Substitutions in an antibody Fv modelled against a Corynebacterium DUF2267 protein

The target is a DUF2267 domain-containing protein from Corynebacterium, or possibly one domain of it: MSDLKAILNDPTRDAVVGDLTNLANETVSNQSGVTGMAIKGAVGAATRVDDDALRKGINQLLPNIVEELTPHWDKYQSGGDKDSFGAYLAANEDEVTDSVLKIGDSFADRAPAAVGKVYSSLRGKVGKIVAPVLPEFGDIVERHAKS

The starting Fv, with its heavy (H:) and light (L:) chains each numbered sequentially and target residues left unprefixed, is: VH: QVQLQESGPGLVAPSQSLSITCTVSGFSLSDEIINWVRQPPGKGLEWLGMIDWKDRTFYNSALKSRLSISKDNSKSQVFLKMNSLHTDDTARYYCAREDFGVLEYWGQGTTVTVSS VL: DIVLTQSPASLSASVGETVTITCRASGNAGTSLAWYQQKQGKSPQLLVYYAKYLDDGVPSRFSGSGSGTQYSLKINSLQPDDFGSYYCQHGYLDYTFGGGTKLEIK

A model of the two together, with the target as the first chain:
Amino acid sequence: MSDLKAILNDPTRDAVVGDLTNLANETVSNQSGVTGMAIKGAVGAATRVDDDALRKGINQLLPNIVEELTPHWDKYQSGGDKDSFGAYLAANEDEVTDSVLKIGDSFADRAPAAVGKVYSSLRGKVGKIVAPVLPEFGDIVERHAKS
Amino acid sequence: QVQLQESGPGLVAPSQSLSITCTVSGFSLSDEIINWVRQPPGKGLEWLGMIDWKDRTFYNSALKSRLSISKDNSKSQVFLKMNSLHTDDTARYYCAREDFGVLEYWGQGTTVTVSS
Amino acid sequence: DIVLTQSPASLSASVGETVTITCRASGNAGTSLAWYQQKQGKSPQLLVYYAKYLDDGVPSRFSGSGSGTQYSLKINSLQPDDFGSYYCQHGYLDYTFGGGTKLEIK
């Protein structure tokens, strides 16, 4: 019976953030079209200011990610699913997308209008961006939660 | 399939109000940004305004006092209202879905003639 | 508010020619510039986004370029299907279109 909050403590935190940063870079590189170029442009701009911007952002959001992921983790551990947390998340992608949107909506509510406008375009795309990466994302989280 | 379809009154008298409905399908209106654009006969495109997922609205400053954009997510409909019509408001009216500052998907447009 | 000035307002060219349409912004528009094609009697269609990327399905004979205040759309080896009007567009919270360029095939 693992508590997901344990990954928020070093050295586990550094390892989780490292793996999630790699996954985020892969996810960005796989995007295409208007959405893909918008995301790549935003990441590129942030990286030109600070080449560690993506890792820092993920580290800053990790507590929010853990908070929203905890109900899913608890259901996974108490349910009958024996495969993996990644497989569990992939089988429940609508609920996971809702969790991601809670984080995004809260951030956008405090943001300047221009940032909120960009988020408005992204918001409808989150499900399609996130769904393909849920297996690897969940496996990263589970591996570190059990160590 | 993303689709947008405009429906309007066709002919309207000057000084009256215009109401146009944009019905969308293939996406959730609660997640997207819809723009209104018009085109007078033989002339260029003019942006009118937009509405986002939180019902925030932005309008062309030259027309702002006469425009109102609203929506009903449950009906997949966006509404454009324009008051105090002039004959110069004769145009084809489009709705379009925006992604990241670009109007990727357009309706076929509906023509509105303002004439007595 | 940024104003977009397109030139020329109209253009006649033969099939096989290369044409260039320009869009000048009254202030720095950055990369937030798109090009639309409107064929006679049809809705506008996205051609180019973020100044230089082609929308899916747009032939490679189209290319966009520019940044800051000067932007161009180039059409190599003009085809009969390229006849129509072309509009540049900029915006972030307020959108504006250029005045348009009508391309007529001789």

Every structure described here, and every gain, loss or lack of change in binding, is computed rather than measured.

The first mutant, H:R97A + H:F100R + H:V102R, is predicted to bind far worse than the starting design, which serves as the template. All three positions lie in CDR-H3. In the template, H:F100 rests against V34, T35, A38, V118, S121 and L122, and its backbone forms a hydrogen bond with S121. H:V102 also touches V34, while H:R97 lies near the like-charged K125. The mutant cannot be placed reliably on the target, so its contacts are unknown. Bringing charged arginines to a largely nonpolar patch plausibly costs more than any relief of repulsion at K125, although the substitutions cannot be judged separately.

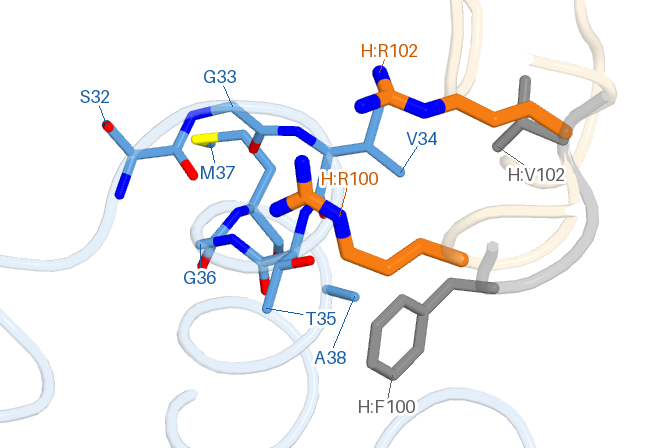
H:F100R and H:V102R, laid onto the template's pose beside target residues S32 to A38, with old side chains in gray, new ones in orange and the target in blue. The close-ups each come from a single predicted structure, whose polar contacts are dashed; the text goes by what most predictions agree on, which may be fewer bonds.

L:Y92S, in CDR-L3, is predicted to boost binding. Both tyrosine and serine form a hydrogen bond with K117 through the binder's backbone, an interaction that needs no particular side chain. The aromatic ring therefore appears dispensable, but the unchanged contact does not explain the gain. This mutant becomes the template.

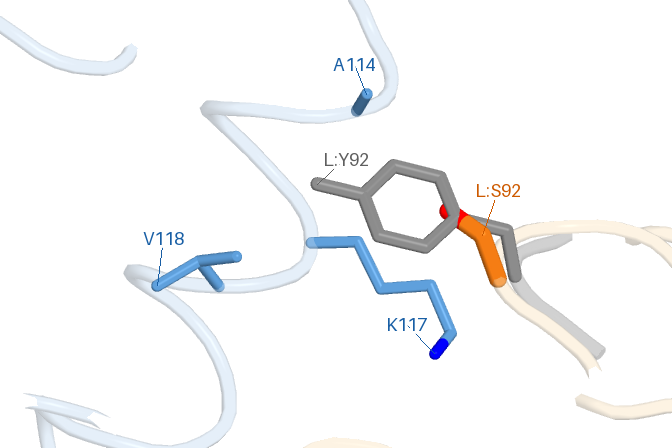
L:Y92S with target residues A114, K117 and V118.

H:W53R + L:Y53N is predicted to be severely damaging. In the template, H:W53 of CDR-H2 lies against D105, Y119, S120 and R123 and forms a hydrogen bond with S120, while L:Y53 of CDR-L2 covers M37. No dependable model of the mutant complex emerges. Aromatic surface is removed from two separate parts of the interface at once, which may be more than this template can absorb. Neither substitution is kept.

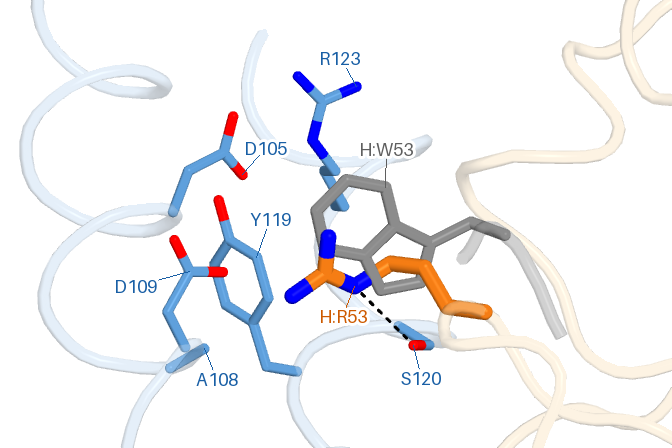
H:W53R with target residues D105, A108, D109, Y119, S120 and R123.

With H:W53M + L:S92D, binding is predicted to diminish sharply. Methionine still reaches Y119, S120 and R123, but lacks the tryptophan's contact with D105 and its hydrogen bond to S120. L:D92 keeps the backbone bond to K117. Elsewhere, H:F58 gains a contact with A113, while H:F100 and H:E104 both lose touch with V34. The poorer fit of methionine or the new charge in CDR-L3 could be responsible, and the template stays as it is.

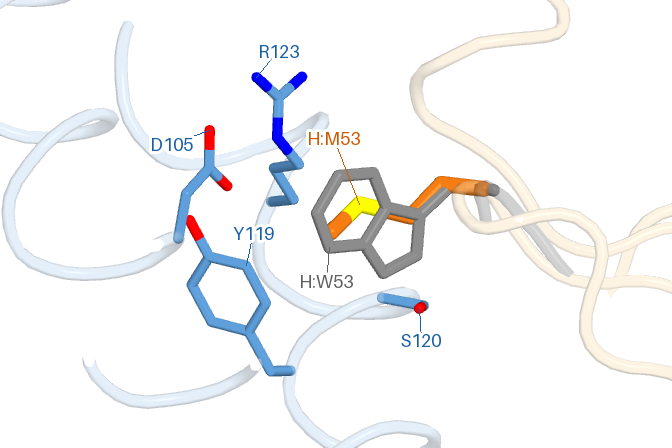
H:W53M with target residues D105, Y119, S120 and R123.

The mutant H:D52E + L:D55E is predicted to bind better. Each substitution keeps a negative charge and lengthens the side chain by one methylene group. In CDR-H2, H:D52 only grazes S120 in the current template, whereas H:E52 forms a hydrogen bond with it. In CDR-L2, L:D55 has no lasting contact and L:E55 just reaches V34, although H:E104 loses its own contact with that residue. Better reach to the serine hydroxyl is a reasonable explanation, but the glutamates are tested only as a pair. Both enter the template.

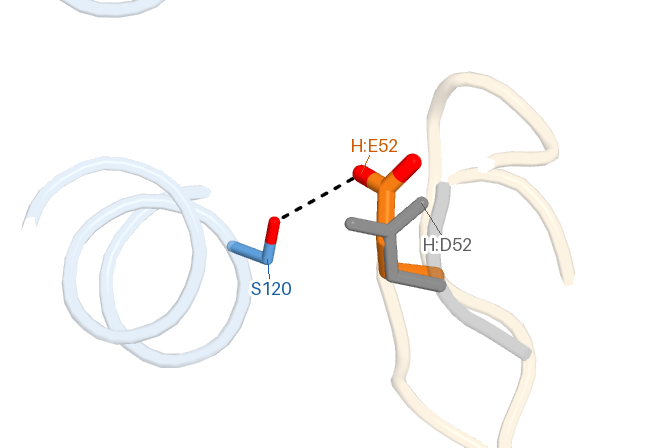
H:D52E with target residue S120.

H:W53R + H:R56K is predicted to diminish binding. H:R53 forms a salt bridge with D109, touches Y119 and S120, and retains a hydrogen bond to S120, but it also brings its positive charge close to R123. Position H:56, in the same loop, makes only marginal contact with A113 as either arginine or lysine. H:E52 settles against S120, and H:I33 loses contact with S121. The new ion pair may be offset by repulsion from R123 and the loss of the broad indole ring. The pair is not adopted.

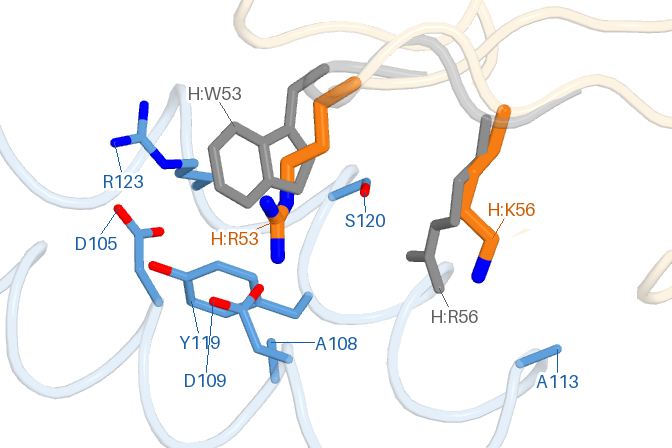
H:W53R and H:R56K with target residues D105, A108, D109, A113, Y119, S120 and R123.

On the template that now carries both glutamates, H:W53R + L:Y53N is predicted to bind worse, though the loss is less severe than before. This time the complex can be modelled. H:R53 forms salt bridges with D105 and D109 and lies against Y119, S120 and the like-charged R123, without the hydrogen bond to S120. L:N53 still touches M37. The arginine thus finds acidic partners, yet the mutant as a whole falls short and is set aside.

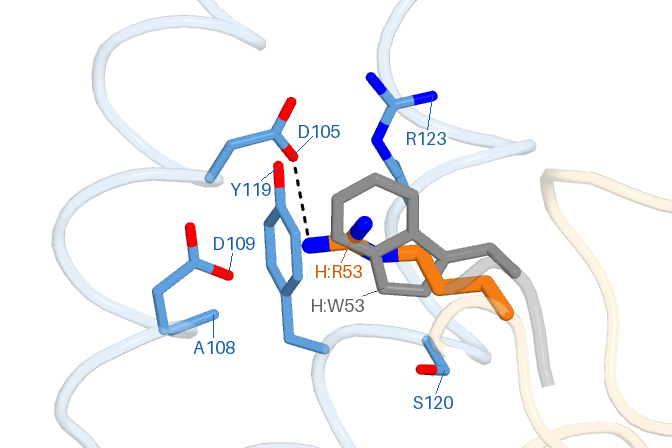
H:W53R with target residues D105, A108, D109, Y119, S120 and R123.

H:S28P + H:S30A + H:W53R is predicted to be tolerated, with binding about level with the template. H:R53 again pairs with D105 and D109 and sits near R123. In CDR-H1, position H:28 has no steady contact before or after, and H:S30A removes a faint one with R123. Nearby, H:D31 shifts its packing from G124 to R123. H:E52 gains contact with K117, while H:I33 loses S121 and H:D99 no longer packs against K125. These scattered changes give no clear account of the result, and the template is retained.

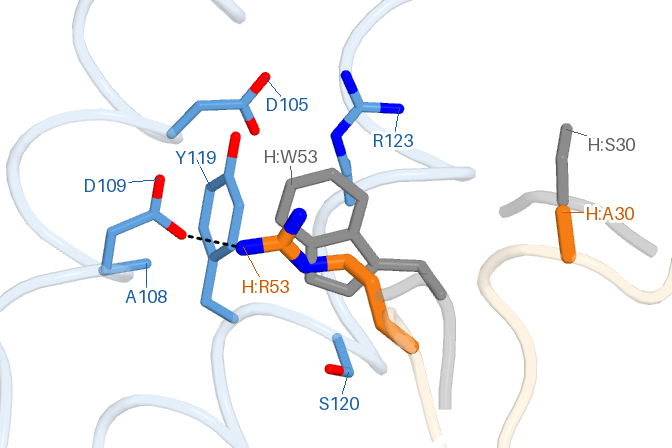
H:W53R and H:S30A with target residues D105, A108, D109, Y119, S120 and R123.

Made alone, H:W53R is predicted to be damaging. The salt bridges to D105 and D109 appear once more, as does the close approach to R123, while the hydrogen bond to S120 and the contact of H:I33 with S121 are lost. On this template tryptophan is the preferred residue, and it stays. Exposed salt bridges often yield little net energy, because the charged groups must give up water to form them. The comparison also suggests that the CDR-H1 substitutions of the preceding mutant together offset the arginine's cost.

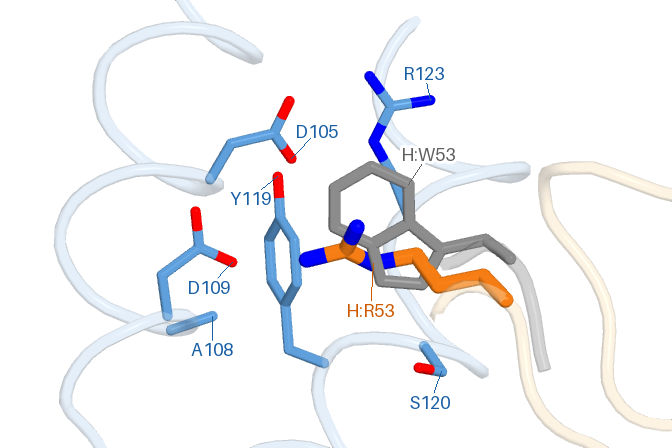
H:W53R with target residues D105, A108, D109, Y119, S120 and R123.

For H:W53R + H:R56K + L:Y53N, the prediction is weaker binding. H:R53 bridges to D109 but not D105, as it did with the earlier H:R56K, and remains close to R123. H:K56 loses the slight contact with A113, while L:N53 keeps that with M37. H:E104 regains V34, and H:I33 again loses S121. Combining these substitutions evidently does not make up for the tryptophan, and none is carried forward here.

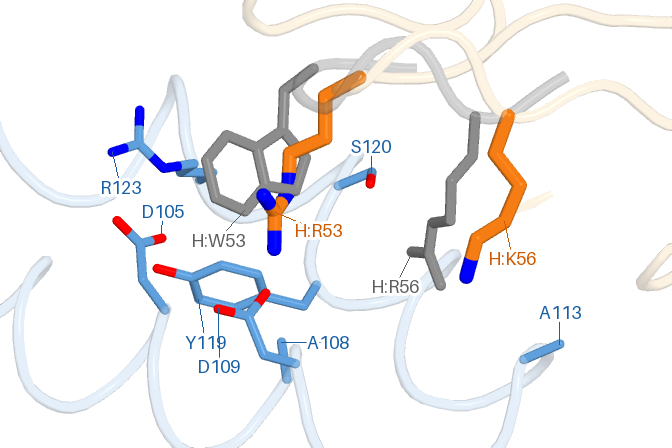
H:W53R and H:R56K with target residues D105, A108, D109, A113, Y119, S120 and R123.

H:W53R + L:Y53N + L:Y95T is predicted to be advantageous. H:R53 pairs with D105 and D109 and touches Y119, still near R123 but no longer against S120. L:N53 keeps its contact with M37. In CDR-L3, L:Y95 forms a hydrogen bond with K117, whereas L:T95 makes no steady contact with the target. However, L:L93 gains a backbone hydrogen bond to K117, H:E52 packs against S120, and H:E104 returns to V34.

Since H:W53R + L:Y53N is predicted to bind worse on the same template, L:Y95T makes the difference in this combination. The smaller side chain may let CDR-L3 settle more favorably around K117, although its effect without the other two is untested. All three substitutions join the template.

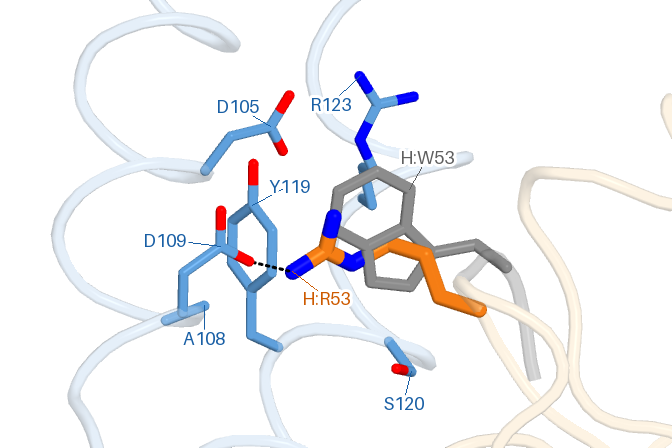
H:W53R with target residues D105, A108, D109, Y119, S120 and R123.

The mutant H:S30A + L:A29I + L:D94T is predicted to bind worse. Neither H:30 in CDR-H1 nor L:29 in CDR-L1 contacts the target steadily, before or after, and L:94 in CDR-L3 only brushes K117 as aspartate or threonine. Direct contacts therefore do not explain the loss. Removing a negative charge near the lysine, or disturbing a loop with the bulkier isoleucine, might contribute. The template is unchanged.

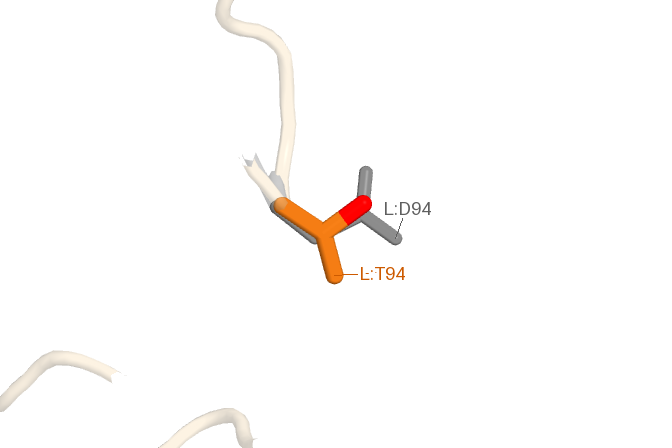
L:D94T, with no target residue close enough to be drawn.

H:D31Y is predicted to diminish binding. In CDR-H1, the aspartate forms a salt bridge with R123 and touches G124. Tyrosine lies against R123 but preserves neither interaction. H:R53 gains contact with S120, and H:E104 loses V34. A neutral ring seems a poor replacement for a carboxylate here, perhaps especially with the positive H:R53 also close to R123. The aspartate stays.

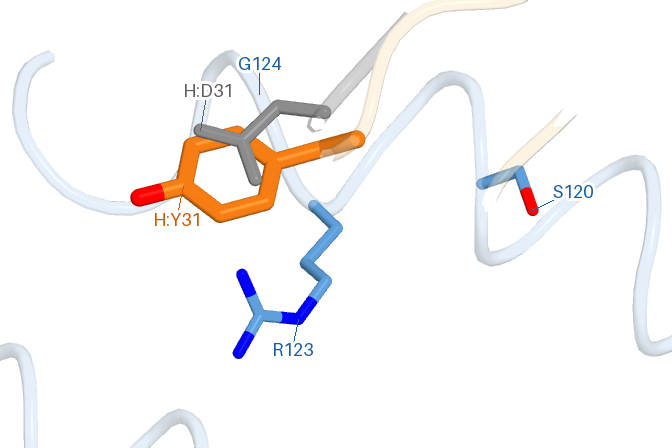
H:D31Y with target residues S120, R123 and G124.

L:Y49R is predicted to be highly damaging. Although it belongs to the framework, L:Y49 lies directly against G33, V34 and M37. The arginine mutant yields no trustworthy arrangement of the complex. A flat aromatic ring probably suits this nonpolar surface much better than a flexible, charged side chain, for which these target residues offer no acidic partner. The tyrosine is kept.

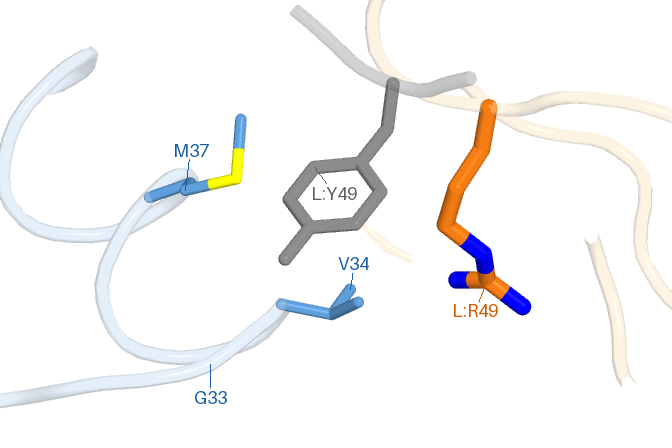
L:Y49R with target residues G33, V34 and M37.

H:S28P is predicted to leave binding essentially unchanged. Neither serine nor proline has a steady contact with the target, although the nearby H:D31 gains packing against R123. This CDR-H1 position appears to accept proline without a clear benefit, so the template keeps its serine.

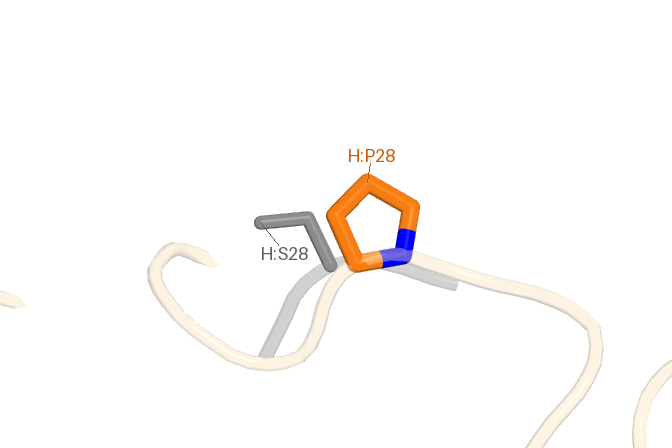
H:S28P, with no target residue close enough to be drawn.

The best design overall carries H:D52E + H:W53R + L:Y53N + L:D55E + L:Y92S + L:Y95T. It is predicted to bind far better than the starting Fv, and its interface is modelled with confidence. Its sequence is: VH: QVQLQESGPGLVAPSQSLSITCTVSGFSLSDEIINWVRQPPGKGLEWLGMIERKDRTFYNSALKSRLSISKDNSKSQVFLKMNSLHTDDTARYYCAREDFGVLEYWGQGTTVTVSS VL: DIVLTQSPASLSASVGETVTITCRASGNAGTSLAWYQQKQGKSPQLLVYYAKNLEDGVPSRFSGSGSGTQYSLKINSLQPDDFGSYYCQHGSLDTTFGGGTKLEIK

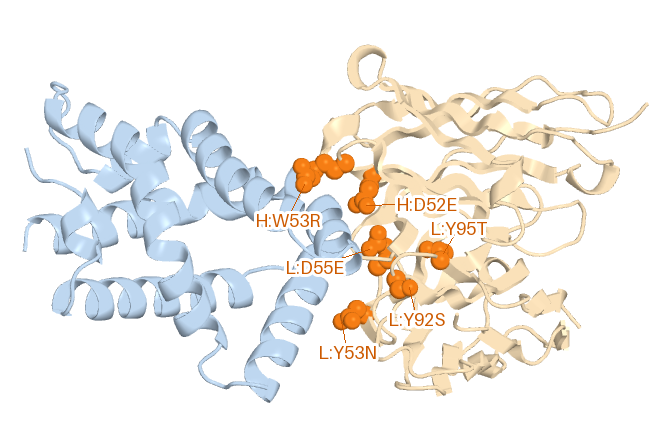
The whole final complex, with the target in pale blue, the binder in pale orange and the side chains that differ from the start as orange spheres.

The predictions favor a binder that meets this mostly helical site with separate nonpolar and charged surfaces. The patch around V34, M37, A38, V118 and L122 is covered by aromatic and aliphatic side chains, namely H:F100, H:V102, L:Y49 and L:Y50. Arginine at L:49 is strongly disfavored, as is the combination that puts arginines at H:100 and H:102. The target's basic residues are met by carboxylates: H:D31 at R123, H:E32 and H:D99 at K125, and H:E98 at K117. Of these, only H:D31 is tested, and its acid is preferred to an aromatic ring.

Around K117, the models favor small polar side chains at L:92 and L:95, with the backbone of L:S92 and L:L93 supplying hydrogen bonds and H:I33, H:M50 and L:L93 providing packing. Glutamate at H:52, favored together with L:E55, reaches S120. The acidic D105 and D109 can be engaged by H:R53, with H:K54 also pairing with D109, but R123 lies close by. Arginine at H:53 is part of a predicted gain only alongside L:Y53N and L:Y95T, so the predictions argue against giving up the tryptophan for salt bridges alone.